Mutations in a minibinder against a Cytophagales YceI-like protein

The target is a lipid/polyisoprenoid-binding YceI-like domain-containing protein from Cytophagales.

Target sequence: MEIKKVILTIIFLVQGAMYSSFGQNIDPLKSEVKFSIDNFKIKTVTGSFKGLTGEISFDEQKLGNASMNVCIPATSINTENKKRDEHLRTEDFFDVETYPLICFESKKIEKKEEGYIVTGNLTLHGITKEITIPFNYDHQVFKGETSINRIDYKVGGNSTFTVGNEVRLSITCKLEE

Starting binder sequence: DSKVSDDKHEEILSMGNDEFANKLEKVYEDTAGKTVEERMAALEKIKPELEKLGLTPEQWEALKEIMREVFA

Predicted structure:
Amino acid sequence: MEIKKVILTIIFLVQGAMYSSFGQNIDPLKSEVKFSIDNFKIKTVTGSFKGLTGEISFDEQKLGNASMNVCIPATSINTENKKRDEHLRTEDFFDVETYPLICFESKKIEKKEEGYIVTGNLTLHGITKEITIPFNYDHQVFKGETSINRIDYKVGGNSTFTVGNEVRLSITCKLEE
Amino acid sequence: DSKVSDDKHEEILSMGNDEFANKLEKVYEDTAGKTVEERMAALEKIKPELEKLGLTPEQWEALKEIMREVFA
Repeated sequence: MEIKKVILTIIFLVQGAMYSSFGQNIDPLKSEVKFSIDNFKIKTVTGSFKGLTGEISFDEQKLGNASMNVCIPATSINTENKKRDEHLRTEDFFDVETYPLICFESKKIEKKEEGYIVTGNLTLHGITKEITIPFNYDHQVFKGETSINRIDYKVGGNSTFTVGNEVRLSITCKLEE
Repeated sequence: DSKVSDDKHEEILSMGNDEFANKLEKVYEDTAGKTVEERMAALEKIKPELEKLGLTPEQWEALKEIMREVFA
């Protein structure tokens, strides 16, 4: 009787472990990357990318095992100006036919005094550079803010007078319920 | 934020090369501390150079509107 109870308990635990082994899934419709950049120092252009996908493994109690491997379609760029968006998709900027995905691969996730910080590799326009993103996690939503220099990724020209070099990013990654 | 329309900004940025941007930046830097009207007069002096880069009459009018705000 004791052996049969142990066998039944093990079967239940294995089934529970199998179901809990599913990774955390991103909701691509409720996730987005917002950005802003200044033109001529007097106009802020804002836009977004949507369709964030990938794999996130994040347990607040086990940050050493945490990882974030995500991509977003470059063609999803939307500044609410059709002519600008078409120009941004060309070889002058994102060259989306050659580089269809903007991807981030985490290296390290650390707890900070307020929230977290992720260090990882951003691949944008075929150029890979390490970046650091402070973020918060609450109720299955990651929210991060950072800046990048578009010139480091050869997105647009080298002059900063007409199009600024600083791209301010606001990242929202919502996990599926 | 700018009072010049989004479409006028994009019309100028479609010229989008470093030589164009650098010529504008030079006027901006060389005229620092001068009046808006003095800075606009300096911009007028480089019009022929911008036309050689492909600036159209419509783009010139838009550029003047933008640069007046930049100089203000």

Nothing here is measured in a laboratory; every structure and effect is a computational prediction.

Each mutant is built on and compared with the incumbent, the best design so far. D18H/E25R alters the binder's helix 2, where D18 lies against the target's G157 and N158 and hydrogen-bonds to the N158 and S159 backbone, while E25 rests on target F161. The predicted effect is strongly negative. No reliable bound arrangement emerges, so contacts cannot explain the loss, although both mutations remove a negative charge.

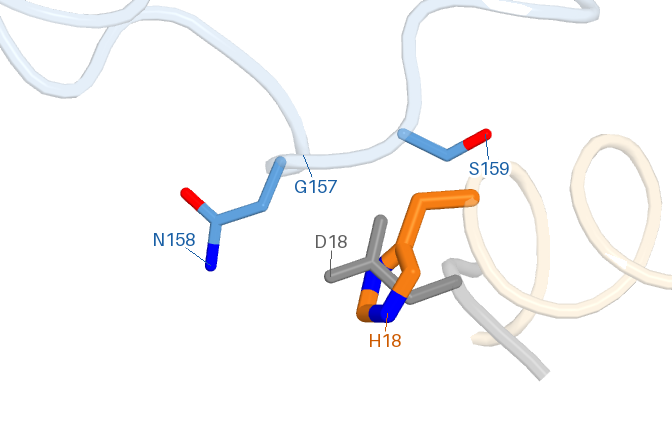
D18H near target G157, N158 and S159, overlaid on the earlier pose, with the old side chain gray, the new one orange and target residues blue. Each close-up shows one of several predicted models, with close polar atoms joined by dashes; a bond that most other predictions lack is treated as absent in the text.

In D1E/A21F, the binder's N-terminal D1 starts out hydrogen-bonded to the target's T44 backbone, and A21 in helix 2 contacts target T162. This mutant is a poorer predicted binder. F21 reaches target S159 and T162, but backbone hydrogen bonds from binder positions 1, 2 and 18 disappear. The bulky ring may crowd the target loop.

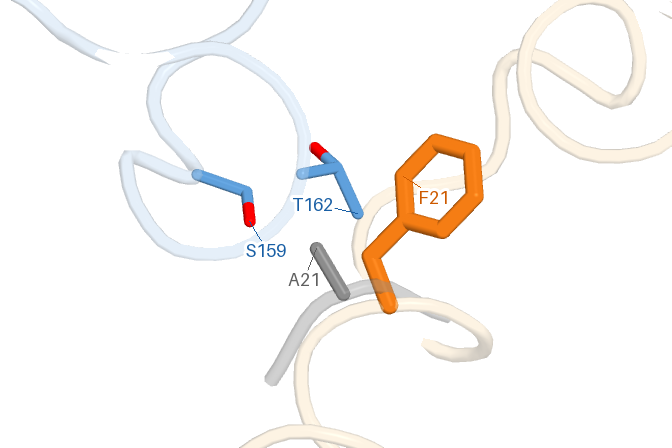
A21F beside target S159 and T162.

E25R/M67F replaces binder E25, which touches target F161, and M67 in helix 4, which touches target F40 and F161. It is predicted to bind far more weakly, and its placement on the target is uncertain. E25R is common to both mutants that lack a reliable pose, which makes it suspect without isolating it.

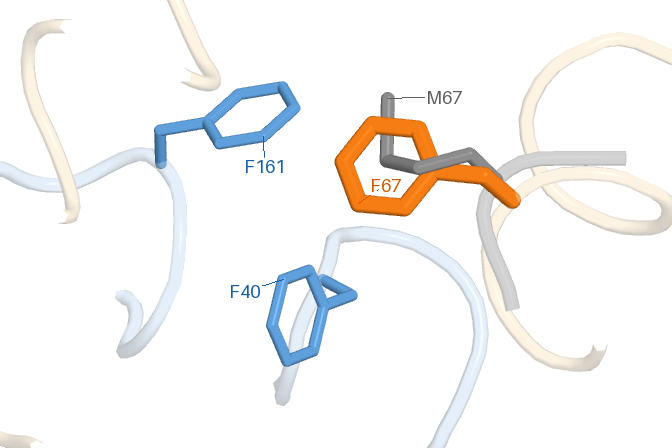
M67F with target F40 and F161.

H9F/S14L changes the binder's helix 1, where H9 lies against target I42 and K43 and S14 only grazes target H87. The pair is predicted to boost binding greatly and becomes the incumbent. F9 adds target F40 to the histidine's partners, and L14 settles against target K83 and H87. Burying more nonpolar surface probably outweighs the loss of binder S2's backbone hydrogen bond to target I42, though the credit cannot be divided.

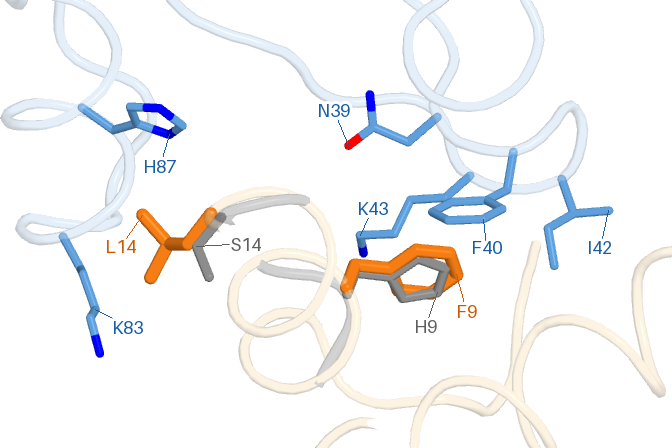
H9F and S14L among target F40, I42, K43, K83 and H87.

E25V/Y28A shrinks two helix 2 residues that contact target F161, with Y28 now also touching target K41. Binding is predicted to diminish. V25 still meets F161, but A28 hardly reaches it and loses K41. The tyrosine ring likely provides cover that a methyl group cannot.

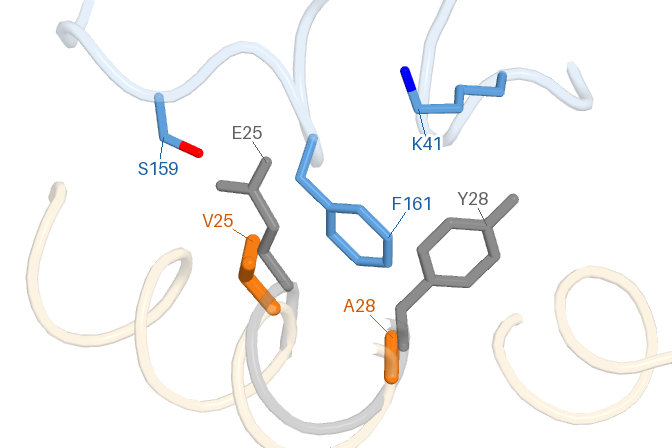
E25V and Y28A near target K41 and F161.

L14Q/D18H substitutes the binder leucine lying on target K83 and H87 and the aspartate bonded to the target's N158 and S159 backbone. The predicted effect is negative. Q14 keeps H87 and hydrogen-bonds to the K83 backbone, while H18 retains only target G157. The new bond apparently does not repay the loss of leucine's nonpolar surface and aspartate's hold on the loop.

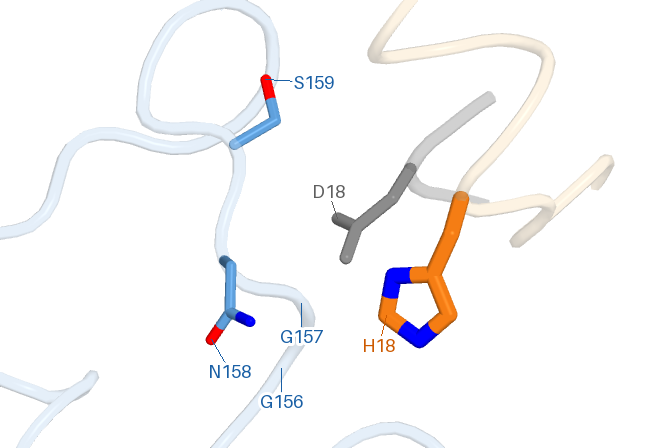
D18H beside target G157, N158 and S159.

For F9L/A21D, the outgoing binder residues are F9, against target F40, I42 and K43, and A21, against target T162. The mutant is predicted to bind more weakly. L9 trades I42 for target N39, and D21 gains hydrogen bonds to the target's F161 backbone and to T162. Extra bonds need not help: burying a carboxylate costs hydration, and leucine may fill the site less well than a ring.

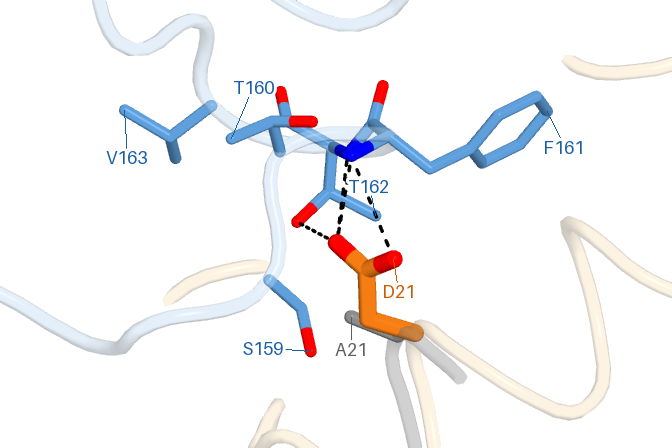
A21D with target S159, F161 and T162.

D1S/N22K involves peripheral binder residues: D1 now only brushes target I42, K43 and T44, and N22 in helix 2 brushes target S159. The predicted effect is roughly neutral, and the incumbent stays. S1 has no lasting contact and K22 remains marginal, suggesting that neither position contributes much.

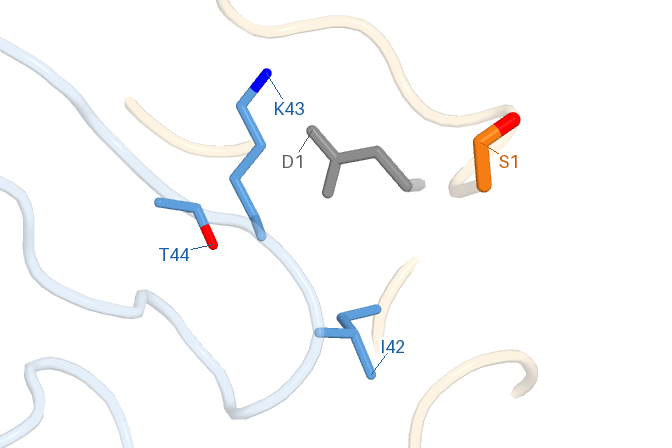
D1S near target I42, K43 and T44.

D6S/Y28R replaces D6 in helix 1, which forms salt bridges with target K43 and R84 and a hydrogen bond with target N81, and Y28, which contacts target K41 and F161. The result is a poorer predicted binder. S6 loses those polar links, while R28 keeps the tyrosine's partners. Removing an acid and adding a base probably suits this lysine- and arginine-bearing surface badly.

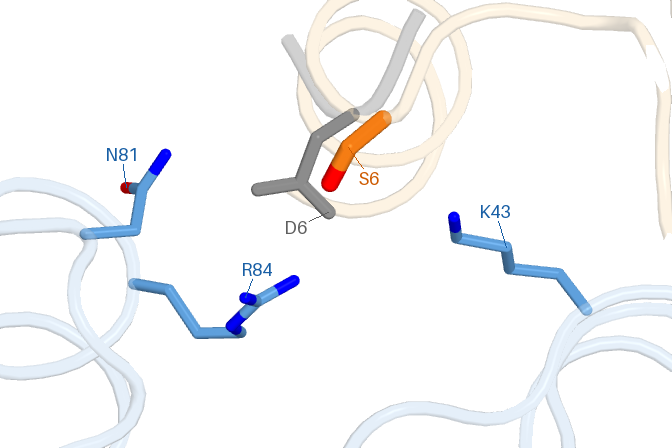
D6S with target K43, N81 and R84.

L24S/M67K alters binder residues in helices 2 and 4 that both lie against target F40 and F161. It is predicted to diminish binding sharply. S24 loses steady contact and K67 scarcely meets either ring. Polar side chains likely leave these phenylalanines without a hydrophobic seat.

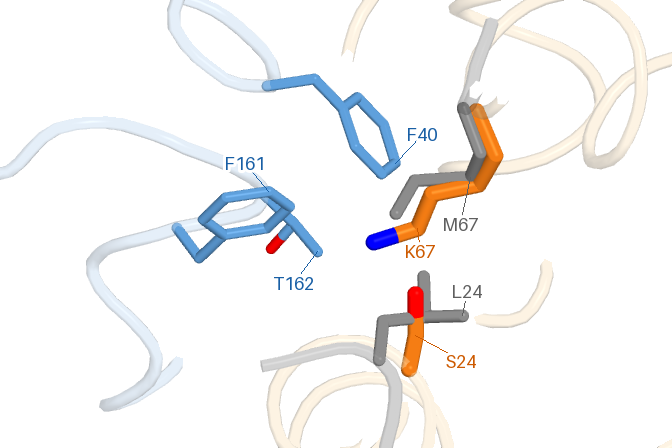
L24S and M67K around target F40 and F161.

E25G/E69K changes binder E25, on target F161, and E69 in helix 4, on target I42. Predicted binding is much weaker. G25 nearly loses F161, whereas K69 still touches I42. Glycine may destabilize helix 2, and the charge reversal may be unfavorable near the target's lysines.

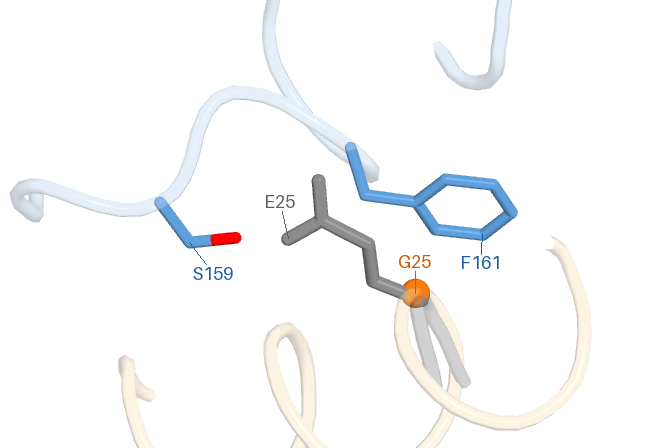
G25 of the E25G mutation near target S159 and F161.

D6E/M67V lengthens the binder acid that pairs with target K43 and R84 and shortens the methionine on target F40 and F161. The predicted effect is strongly negative. E6 keeps target N81 and R84 but loses K43, and V67 makes no lasting target contact. Hydrophobicity alone seems insufficient at position 67 without adequate reach.

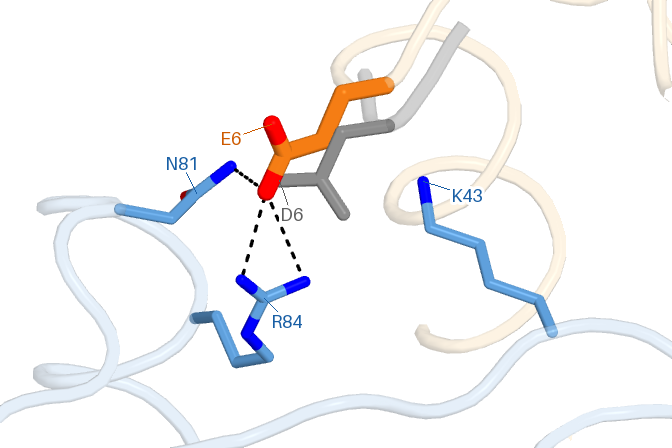
D6E with target K43, N81 and R84.

L24F/M67T returns to binder L24 and M67, both in contact with target F40 and F161. This is a far poorer predicted binder. F24 keeps both rings, but T67 reaches neither, and binder Y28, E69 and V70 each lose a partner. Another short residue at position 67 is a plausible cause.

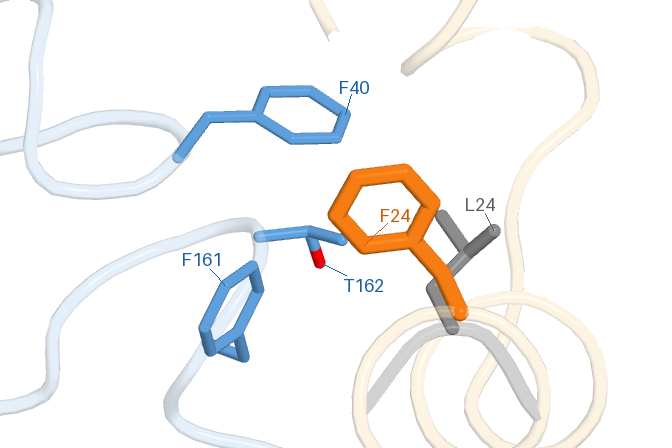
L24F against target F40 and F161.

In E10W/L14Q, both sites are in helix 1: E10 forms a salt bridge with target R84, and L14 contacts target K83 and H87. The mutant is predicted to bind more weakly. W10 lies against R84 and H87 but cannot form the salt bridge, and Q14 only skims H87. The indole's added surface apparently does not compensate.

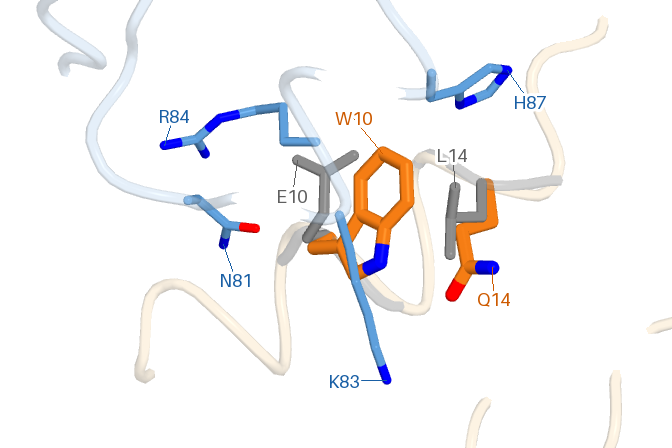
E10W and L14Q near target K83, R84 and H87.

D1N/D7Q neutralizes binder D1, loosely beside target I42, K43 and T44, and D7 in helix 1, hydrogen-bonded to target N81. Predicted binding is essentially unchanged, so the incumbent is retained. N1 stays peripheral and Q7 loses the hydrogen bond, which therefore appears dispensable.

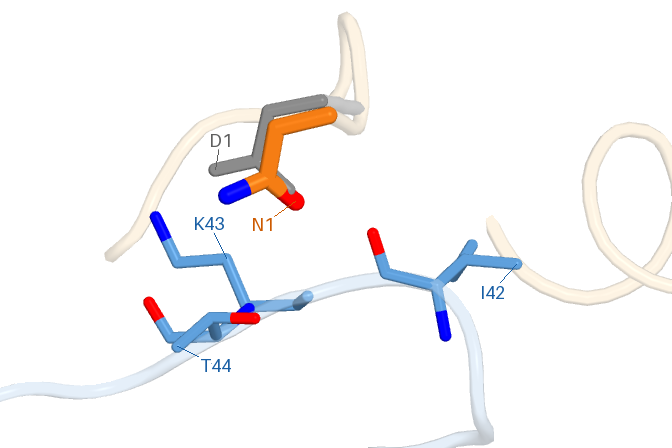
D1N near target I42, K43 and T44.

D1Q/L24F pairs a change at the binder's loosely held N-terminus with enlargement of the leucine on target F40 and F161. It is predicted to diminish binding. Q1 hydrogen-bonds to the target's T44 backbone and F24 adds target T162, but binder A21 loses T162 and binder V70 loses F40. Since position 1 tolerates serine and asparagine, crowding by F24 is the likelier cause. The milder loss than with L24F/M67T also points to a cost for M67T.

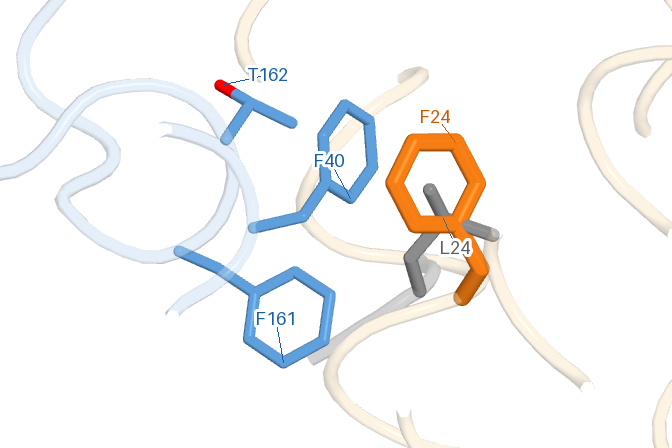
L24F with target F40, F161 and T162.

S2W/D18S replaces S2 in the binder's N-terminal loop, which touches target I42, and D18, which bonds to the target's N158 and S159 backbone. The predicted effect is strongly negative. W2 still touches I42, but S18 loses its hydrogen bonds, and binder D6, D7 and F9 each lose an interaction. Serine may be a poor substitute for the carboxylate, and tryptophan may disturb helix 1's seating.

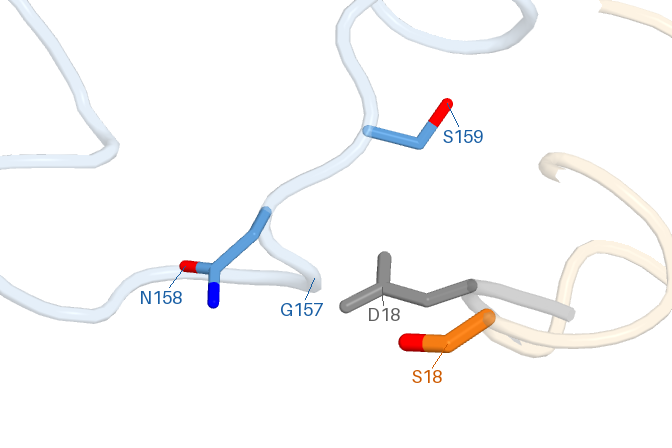
D18S beside target G157, N158 and S159.

F9Y/A62V modifies binder F9, against target F40, I42 and K43, and A62 in helix 4, which has no steady target contact. The mutant is predicted to bind more tightly and becomes the incumbent. Y9 keeps F40 and K43, V62 stays off the target, and binder positions 2, 9 and 69 all lose I42. The contacts do not explain the gain.

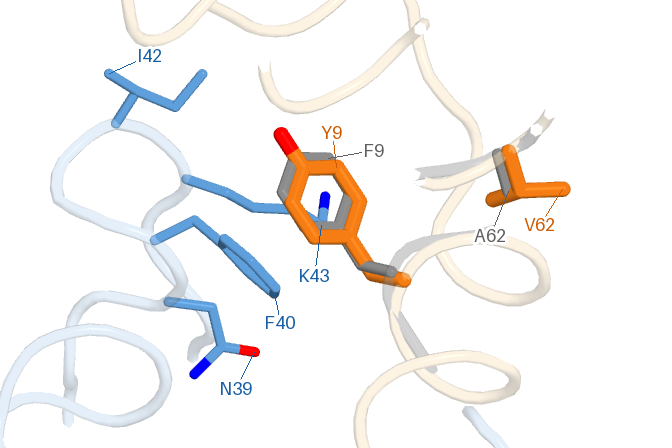
F9Y and A62V, with target N39, F40, I42 and K43.

The best design overall carries H9Y/S14L/A62V relative to the start. It is a far better predicted binder, with a confidently modelled interface.

Final binder sequence: DSKVSDDKYEEILLMGNDEFANKLEKVYEDTAGKTVEERMAALEKIKPELEKLGLTPEQWEVLKEIMREVFA

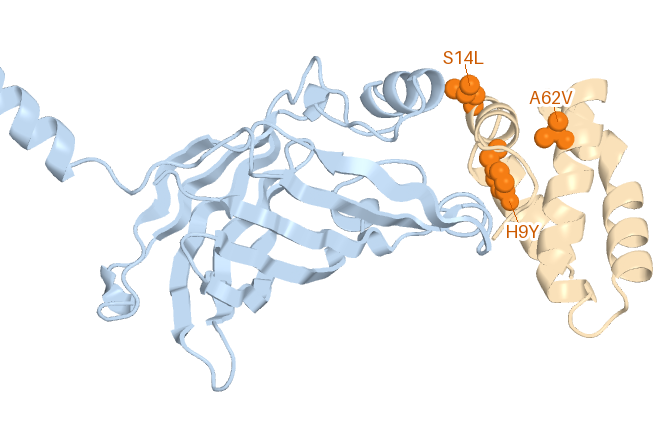
The final complex, with the target pale blue, the binder pale orange and side chains differing from the start as orange spheres.

The predictions favor a hydrophobic seat for the target's F40 and F161, built from binder L24, Y28 and M67 and supported by the untested I12, L13 and I66. They also favor an aromatic ring at binder position 9, against target F40 and K43, and leucine at 14, against target K83 and H87. The preferred polar anchors are binder D6 and E10, facing the target's K43 and R84 patch, and D18, on the target's N158 and S159 backbone. Binder positions 1, 7 and 22 appear more tolerant.

Because mutations come in pairs, individual preferences remain inferences. With that caveat, the predictions favor keeping alanine at binder position 21, leucine at 24, methionine at 67 and glutamate at 25 and 69. They argue against removing the acidic anchors, adding positive charge at the interface, or placing short, polar or oversized side chains in the hydrophobic seat.